Biochemist: The target is a LOG family protein from Ignisphaera aggregans, and the binder is a 63-residue minibinder.

Target sequence: MYYVSIAAYSGHVGENHREAVTRLLDRLRFLCNDIAIVVGGYEGLMKHVVDVALSMGLKVIIIPPIEWEDREFPKQAIVVKTGTTFTVRSIFIVHTSDALIAVGGGSGSLHEILAAYSEGKPVYVLVGTGLPTDMLEKLPDRIDYRIVSSIKKYYDPEELVRDLCVGLLKSKKN

Starting binder: MDPASREYPKRIFARFTDPALDVFLETARAIGDQEARDLASIIEEVLQENAERNGGTPRRRHN

This is the structural model for those sequences.
Amino acid sequence: MYYVSIAAYSGHVGENHREAVTRLLDRLRFLCNDIAIVVGGYEGLMKHVVDVALSMGLKVIIIPPIEWEDREFPKQAIVVKTGTTFTVRSIFIVHTSDALIAVGGGSGSLHEILAAYSEGKPVYVLVGTGLPTDMLEKLPDRIDYRIVSSIKKYYDPEELVRDLCVGLLKSKKN
Amino acid sequence: MDPASREYPKRIFARFTDPALDVFLETARAIGDQEARDLASIIEEVLQENAERNGGTPRRRHN
């Protein structure tokens, strides 16, 4: 079982952005085997990720911050209640994950991207979303003093997923 | 953000090169909410500490 976290905006996004995320999830289901999706909540674009993934028969794990633990979540999703605030909860998301996909977002997504890279988790960023994470396209090829992991940027959801699924197989072939 | 809450993010940012930190800082400033301003403040502190380590005291900050 590979755990793939999806960092997503908690607010509303446009229809083209929602469609790109739907395509991303469809390609994940088709191109990757034995994956679970990890999401930080059930609002805005995060809600779209959860709903689409569940409709496709993917396993979905939600790790909400304590501020959201009393909300209603879909019965098919596995909800992990850590009792921790946003920042500490994001550490659980990152540490559990084999890879992180950022599909566009703000401060929470930025923090999770940085934390995932720091833990040696590969990071795949969808750009062209109109959200601030698009600016990560400006990152140089070498971003640290040691090559701990990667932050790869993609306009095309299918290219992102192909690289991710290949990368999962190479890192965990046993 | 209190000093204890800044230590974990500071350790994350300390791994990155200054050019990468510049991009992260620009991104945080574009977000602009309170959490992003806190992140921006931490990145600025790391960049300042990097400048001091490389043999320069920033001309604006002393005491």

What is the site like?

Structural biologist: It is largely hydrophobic, with a helix bearing Leu110, His111 and Leu114 beside a stretch running from Pro132 to Tyr145. Residues numbered above 63 are the target's, and the rest are the binder's. Every structure and every effect on binding here comes from prediction, with nothing measured.

Biochemist: With the starting binder as parent, what do glycine in place of Phe16 and leucine in place of Thr17 do?

Structural biologist: Computed binding drops sharply, and the mutant cannot be placed reliably. In the parent's loop, Phe16 lies against Leu114, Tyr117 and Ile143, while Thr17 hydrogen-bonds to the Ile143 backbone. Losing the ring and the hydroxyl together probably unsettles that loop.

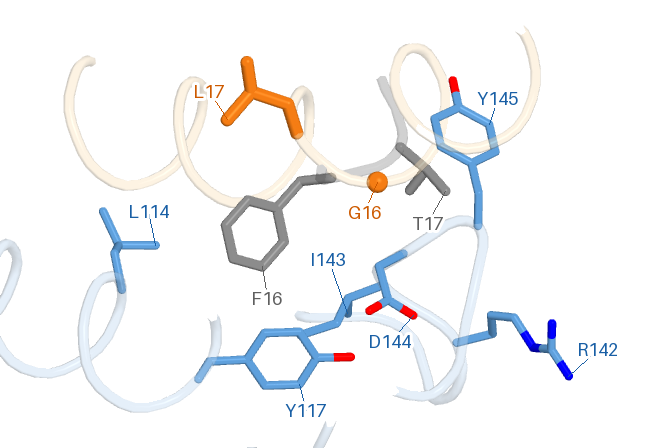
Gly16 and Leu17, overlaid on the parent's pose near Leu114, Tyr117 and Ile143, with old side chains gray, new ones orange and target residues blue. Each close-up shows one of several predicted models, with close polar atoms joined by dashes; the text goes by what most predictions agree on, which may be fewer bonds.

Biochemist: And tyrosine in place of Phe13, with tryptophan in place of Phe24?

Structural biologist: That comes out behind in the prediction. Tyr13 keeps its contact with Leu114. Trp24 still meets Leu114, Leu136 and Leu139 and adds Leu110, Ile113 and Ile151, but Thr17 loses a hydrogen bond to Ile143. The larger ring may displace the loop.

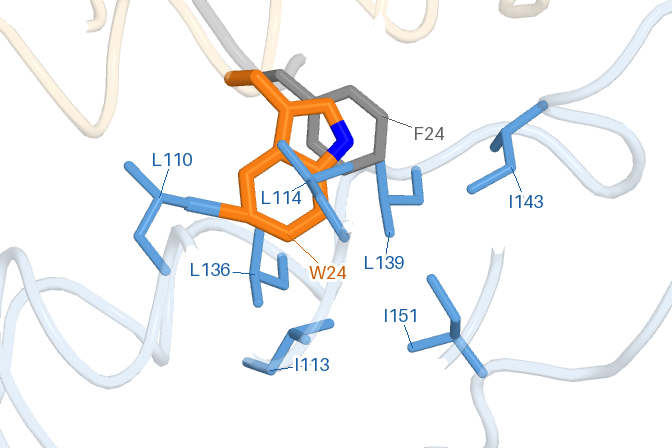
Tryptophan in place of Phe24, near Leu110, Leu114, Leu136 and Leu139.

Biochemist: What about glycine in place of Tyr8 and tryptophan in place of Val23?

Structural biologist: They are expected to hurt badly, and no dependable pose emerges. Glycine removes the ring that covers Ile91, while tryptophan may be too bulky for Val23's spot against Leu136, Lys138 and Leu139.

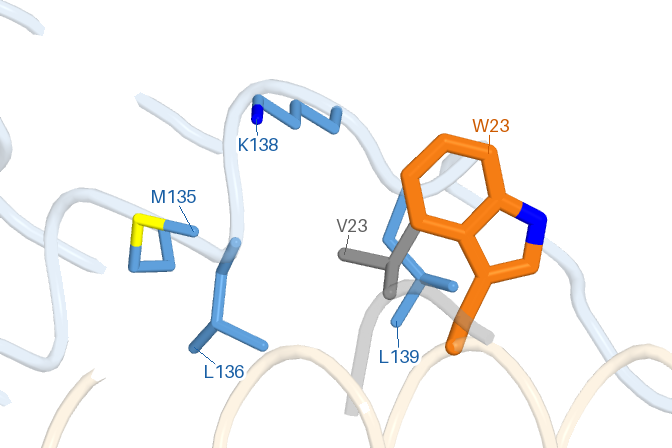
Tryptophan in place of Val23, near Leu136, Lys138 and Leu139.

Biochemist: Suppose we have methionine in place of Thr17 and tyrosine in place of Val23.

Structural biologist: Computed binding falls steeply, with the binder's placement uncertain. Methionine cannot offer threonine's side-chain hydrogen bond, and position 23 again receives a large ring. Either could be responsible.

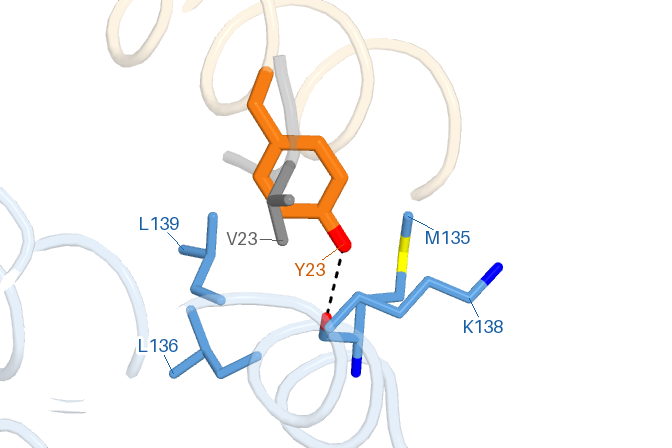
Tyrosine in place of Val23, near Met135, Leu136 and Leu139.

Biochemist: How about phenylalanine in place of Tyr8 and valine in place of Ile31?

Structural biologist: The mutant falls behind in the prediction and has no trustworthy pose. The parent's Ile31 rests against Gly106, Ser107 and Pro132, which valine may be too short to span. Position 8 loses only a hydroxyl, and its contact with Ile91 doesn't show whether that matters.

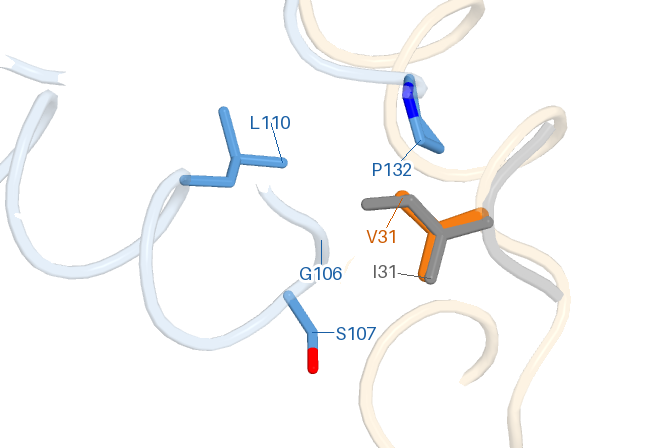
Valine in place of Ile31, near Gly106, Ser107 and Pro132.

Biochemist: And glycine in place of Val23, with arginine in place of Glu35?

Structural biologist: Computed binding goes far down, leaving the pose in doubt. Glycine gives up valine's hydrophobic contacts and tends to weaken a helix. Arginine reverses the charge of a residue that hydrogen-bonds to Ser107.

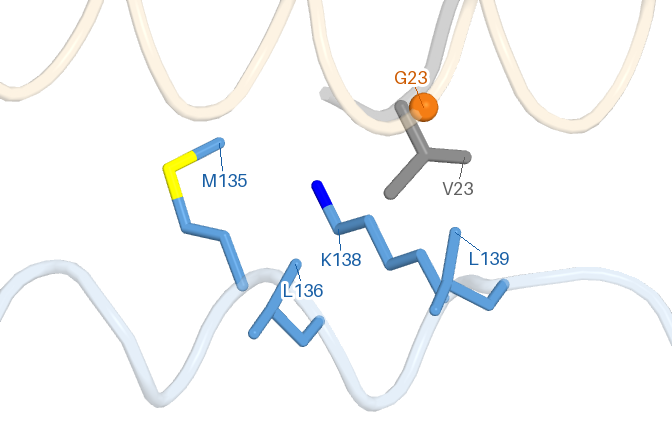
Glycine in place of Val23, near Leu136, Lys138 and Leu139.

Biochemist: What of glutamine in place of Val23 and phenylalanine in place of Ile31?

Structural biologist: Expect them to hurt a great deal; the model finds no convincing placement. Glutamine brings a long polar chain up to the target's leucines, and phenylalanine may crowd the backbone around Gly106.

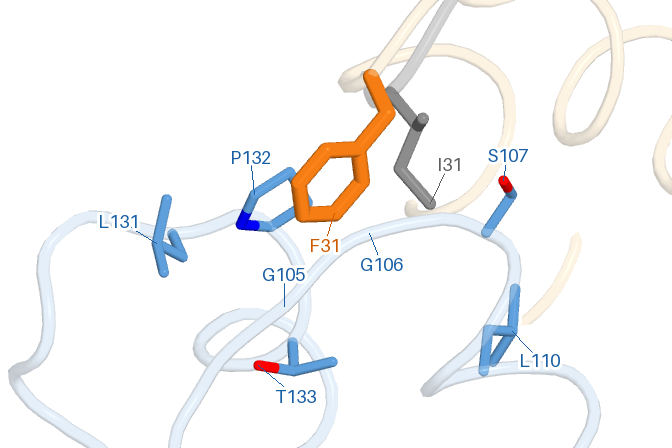
Phenylalanine in place of Ile31, overlaid on the parent's pose near Gly106, Ser107 and Pro132.

Biochemist: What happens with glycine in place of Arg15 and arginine in place of Glu35?

Structural biologist: This mutant comes out far ahead in the prediction and becomes the parent. Arg15 only grazed the target, whereas Gly15 makes a backbone hydrogen bond with Tyr145, perhaps because glycine lets the end of the first helix turn more freely. Arg35 trades the Ser107 bond for light contacts, including Phe86 and His111. Elsewhere, Phe16 gains Asp144 and Phe24 gains Leu110, though Thr17 loses one bond to Ile143. Credit can't be divided, but Arg35's success here suggests that Gly23 was the earlier problem.

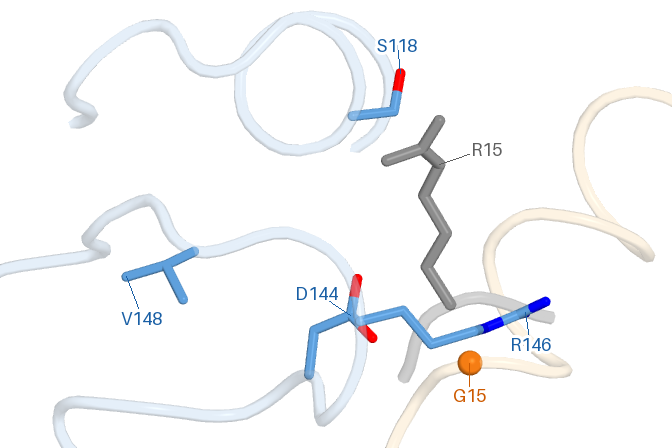
Glycine in place of Arg15, near Ser118, Asp144 and Arg146.

Biochemist: On that parent, what about leucine in place of Phe16 and tyrosine in place of Thr27?

Structural biologist: Computed binding takes a large fall. Leu16 keeps Tyr117 but loses Leu114, Ile143 and Asp144, suggesting that it takes a ring to bridge them. Tyr27 adds Pro132 and Thr133 to its contacts with Leu110 and Leu136, without rescuing the mutant.

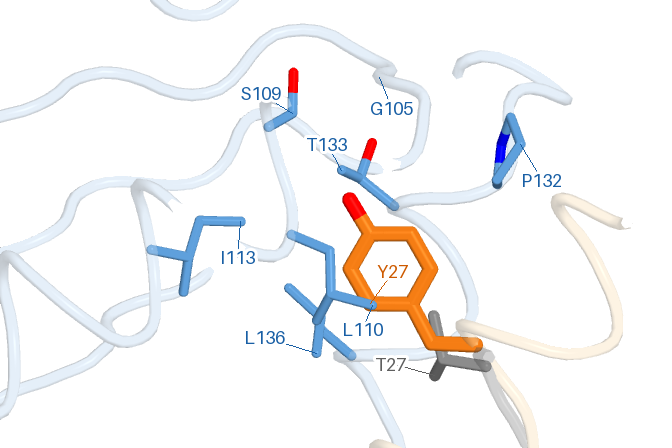
Tyrosine in place of Thr27, near Leu110, Pro132 and Leu136.

Biochemist: And lysine in place of Ala4, with isoleucine in place of Ala20?

Structural biologist: The pair lands far behind in the prediction. Ala4 merely brushed Thr87 and Val88, and lysine makes no lasting contact. Ile20 reaches beyond Ile143 to Leu139 and Pro140, but the backbone bonds from Gly15 to Tyr145 and Thr17 to Ile143 disappear. Its bulk may lift the loop away.

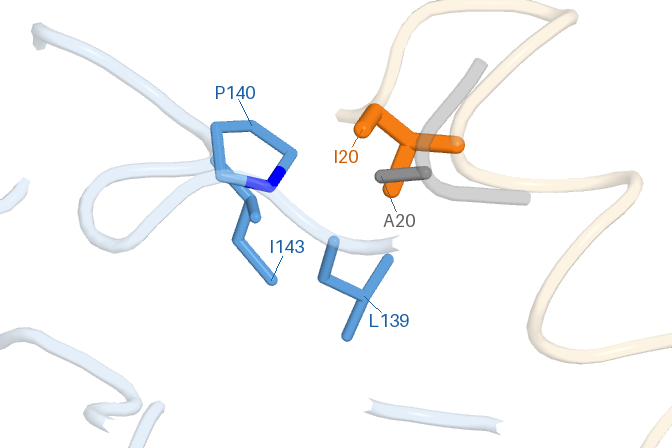
Isoleucine in place of Ala20, near Leu139, Pro140 and Ile143.

Biochemist: How do tyrosine in place of Phe16 and leucine in place of Phe24 fare?

Structural biologist: They are expected to hurt. Tyr16 gains a hydrogen bond to Ser118 but leaves Leu114, and Gly15 loses its bond to Tyr145. The smaller Leu24 keeps Leu139 and meets Leu114 while giving up Leu110 and Leu136, so it probably fills that hollow less well.

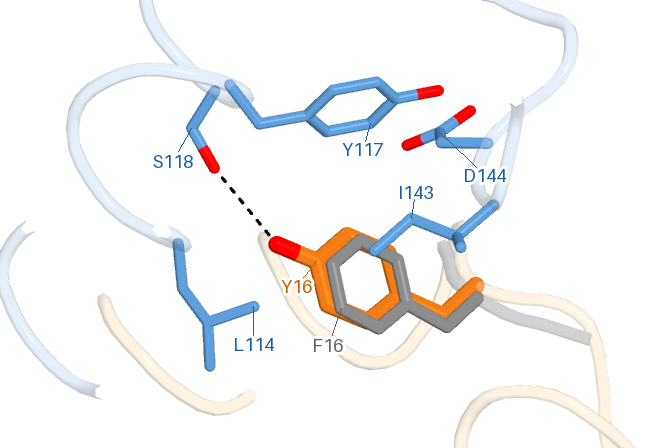
Tyrosine in place of Phe16, near Leu114, Tyr117 and Ser118.

Biochemist: What about asparagine in place of Arg11 and isoleucine in place of Arg35?

Structural biologist: Computed binding goes down heavily, and the pose becomes unreliable. Arg11 had no persistent contact and Arg35 only light ones, so the contacts don't explain a loss this large.

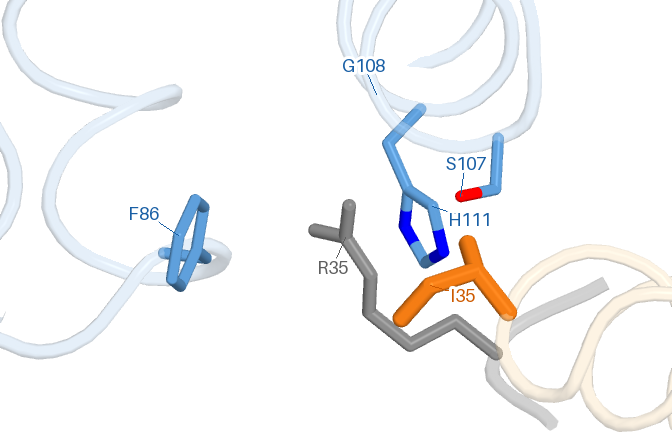
Isoleucine in place of Arg35, overlaid on the parent's pose near Phe86, Ser107 and His111.

Biochemist: And phenylalanine in place of Pro9, with glutamate in place of Pro19?

Structural biologist: The prediction puts this mutant ahead, making it the new parent. Neither proline engaged the target consistently. Now Phe9 lies against Thr87, His111 and Leu114, and Glu19 against Pro140. Covering more surface plausibly helps, and replacing prolines may also steady the helices.

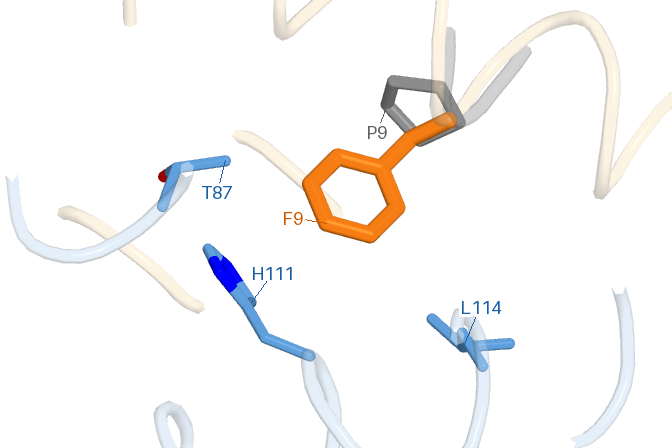
Phenylalanine in place of Pro9, near Thr87, His111 and Leu114.

Biochemist: From there, what do serine in place of Ala14 and leucine in place of Ala20 do?

Structural biologist: Computed binding goes down. Position 14 stays clear of the target. Leu20 adds Pro140 to its Ile143 contact, but Gly15 and Thr17 lose their backbone bonds, just as with isoleucine. That repetition suggests position 20 has little room.

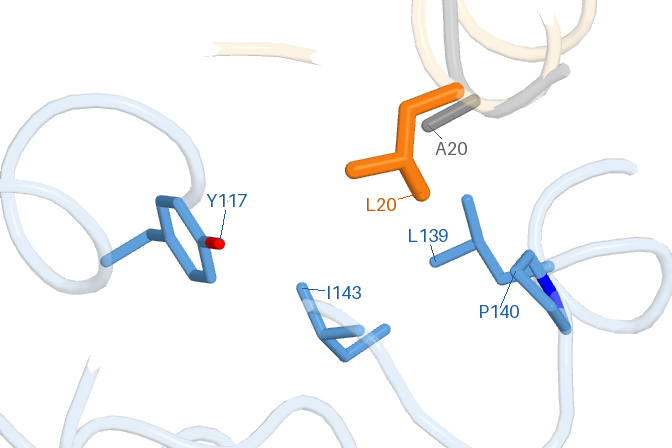
Leucine in place of Ala20, near Leu139, Pro140 and Ile143.

Biochemist: What about threonine in place of Phe9 and phenylalanine in place of Ala30?

Structural biologist: The mutant trails far behind in the prediction. Thr9 only skims His111, abandoning Thr87 and Leu114. Phe30 adds Pro132 to its Met135 contact, while Arg35 gains a bond to Ser90 but sits near the like-charged Arg89. Both the lost ring and that repulsion could contribute.

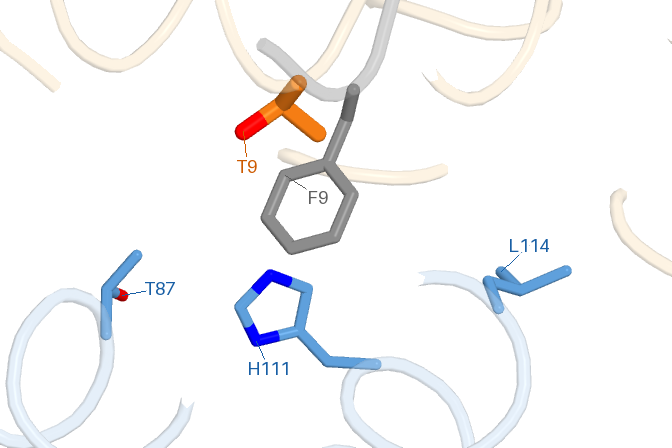
Threonine in place of Phe9, near Thr87, His111 and Leu114.

Biochemist: And isoleucine in place of Phe9, with glutamine in place of Phe13?

Structural biologist: These are expected to hurt severely. Ile9 retains only Thr87, Gln13 hardly reaches Leu114, and Gly15's bond to Tyr145 is lost. Removing both rings probably leaves Leu114 poorly covered.

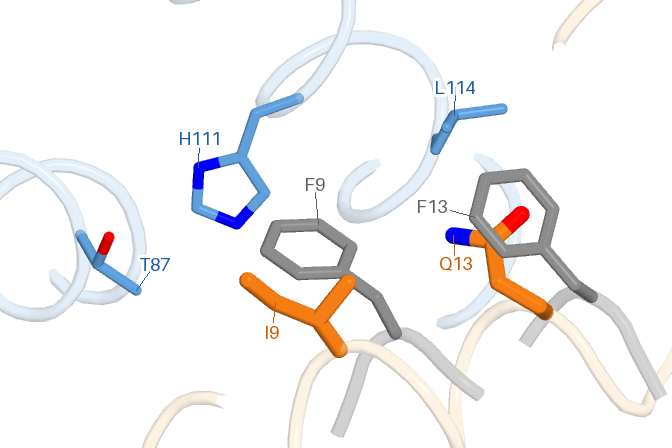
Isoleucine in place of Phe9 and glutamine in place of Phe13, near Thr87, His111 and Leu114.

Biochemist: How about threonine in place of Val23 and glutamate in place of Asp33?

Structural biologist: Computed binding holds about level, so the parent stays. Threonine, shaped much like valine, keeps Lys138 and Leu139 but loses Leu136. Glu33 preserves the hydrogen bond to Ser107 and adds one to its backbone.

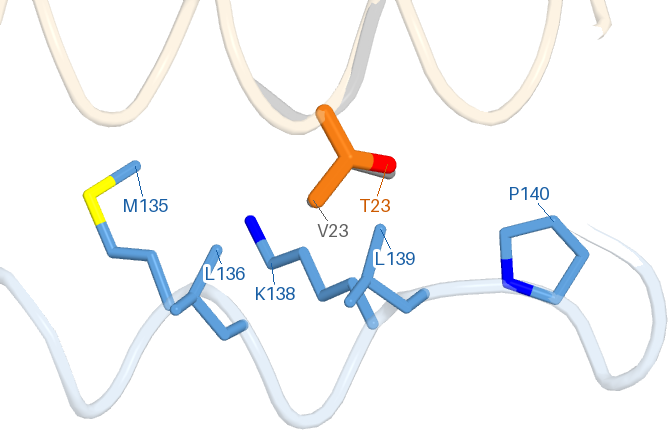
Threonine in place of Val23, near Leu136, Lys138 and Leu139.

Biochemist: And glycine in place of Arg11, with asparagine in place of Gln48?

Structural biologist: They draw roughly even in the prediction and aren't kept. Arg11 only brushed Arg146, and position 48 has no regular contact with either side chain, so there seems little to lose.

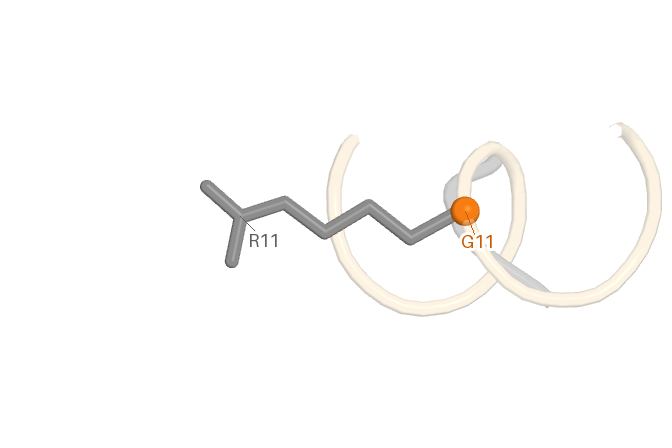
Glycine in place of Arg11, with no target residue close enough to draw.

Biochemist: Which design is best overall?

Structural biologist: The one carrying Phe9, Gly15, Glu19 and Arg35. It comes out far ahead of the start in the prediction, with a confidently modelled interface.

Final binder: MDPASREYFKRIFAGFTDEALDVFLETARAIGDQRARDLASIIEEVLQENAERNGGTPRRRHN

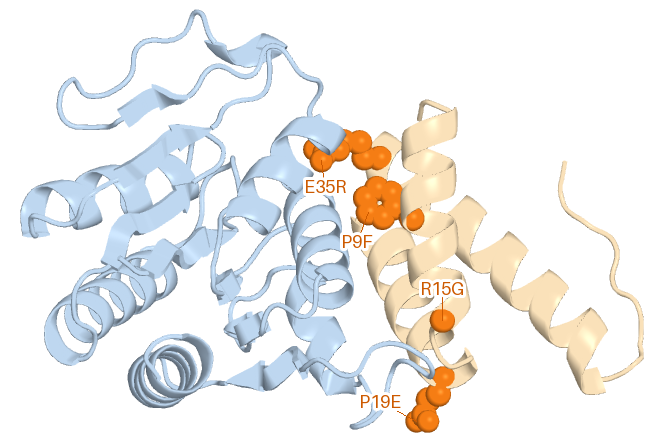
The final complex, with the target pale blue, the binder pale orange and side chains that differ from the start as orange spheres.

Biochemist: So what does this target want from a binder?

Structural biologist: Substitutions came in pairs, so single-position preferences are inferences. The predictions favor phenylalanines at binder positions 9, 13, 16 and 24, gathered around the target's Leu114, with Tyr8 against Ile91. They favor backbone hydrogen bonds from Gly15 to Tyr145 and Thr17 to Ile143, with a small alanine at 20 leaving room for both. Position 23 suits a compact branched side chain, valine or threonine. Ile31 fits beside Gly106 and Pro132, an acidic residue at 33 bonds to Ser107, and Glu26 pairs with Lys138. Glu19 by Pro140 and Arg35 by Phe86 and His111 also belong to the favored design.

The predictions argue against shrinking or enlarging those phenylalanines, adding bulk at 20, or putting glycine or a large side chain at 23. Above all, they disfavor extra side-chain contacts that come at the cost of the loop's backbone bonds.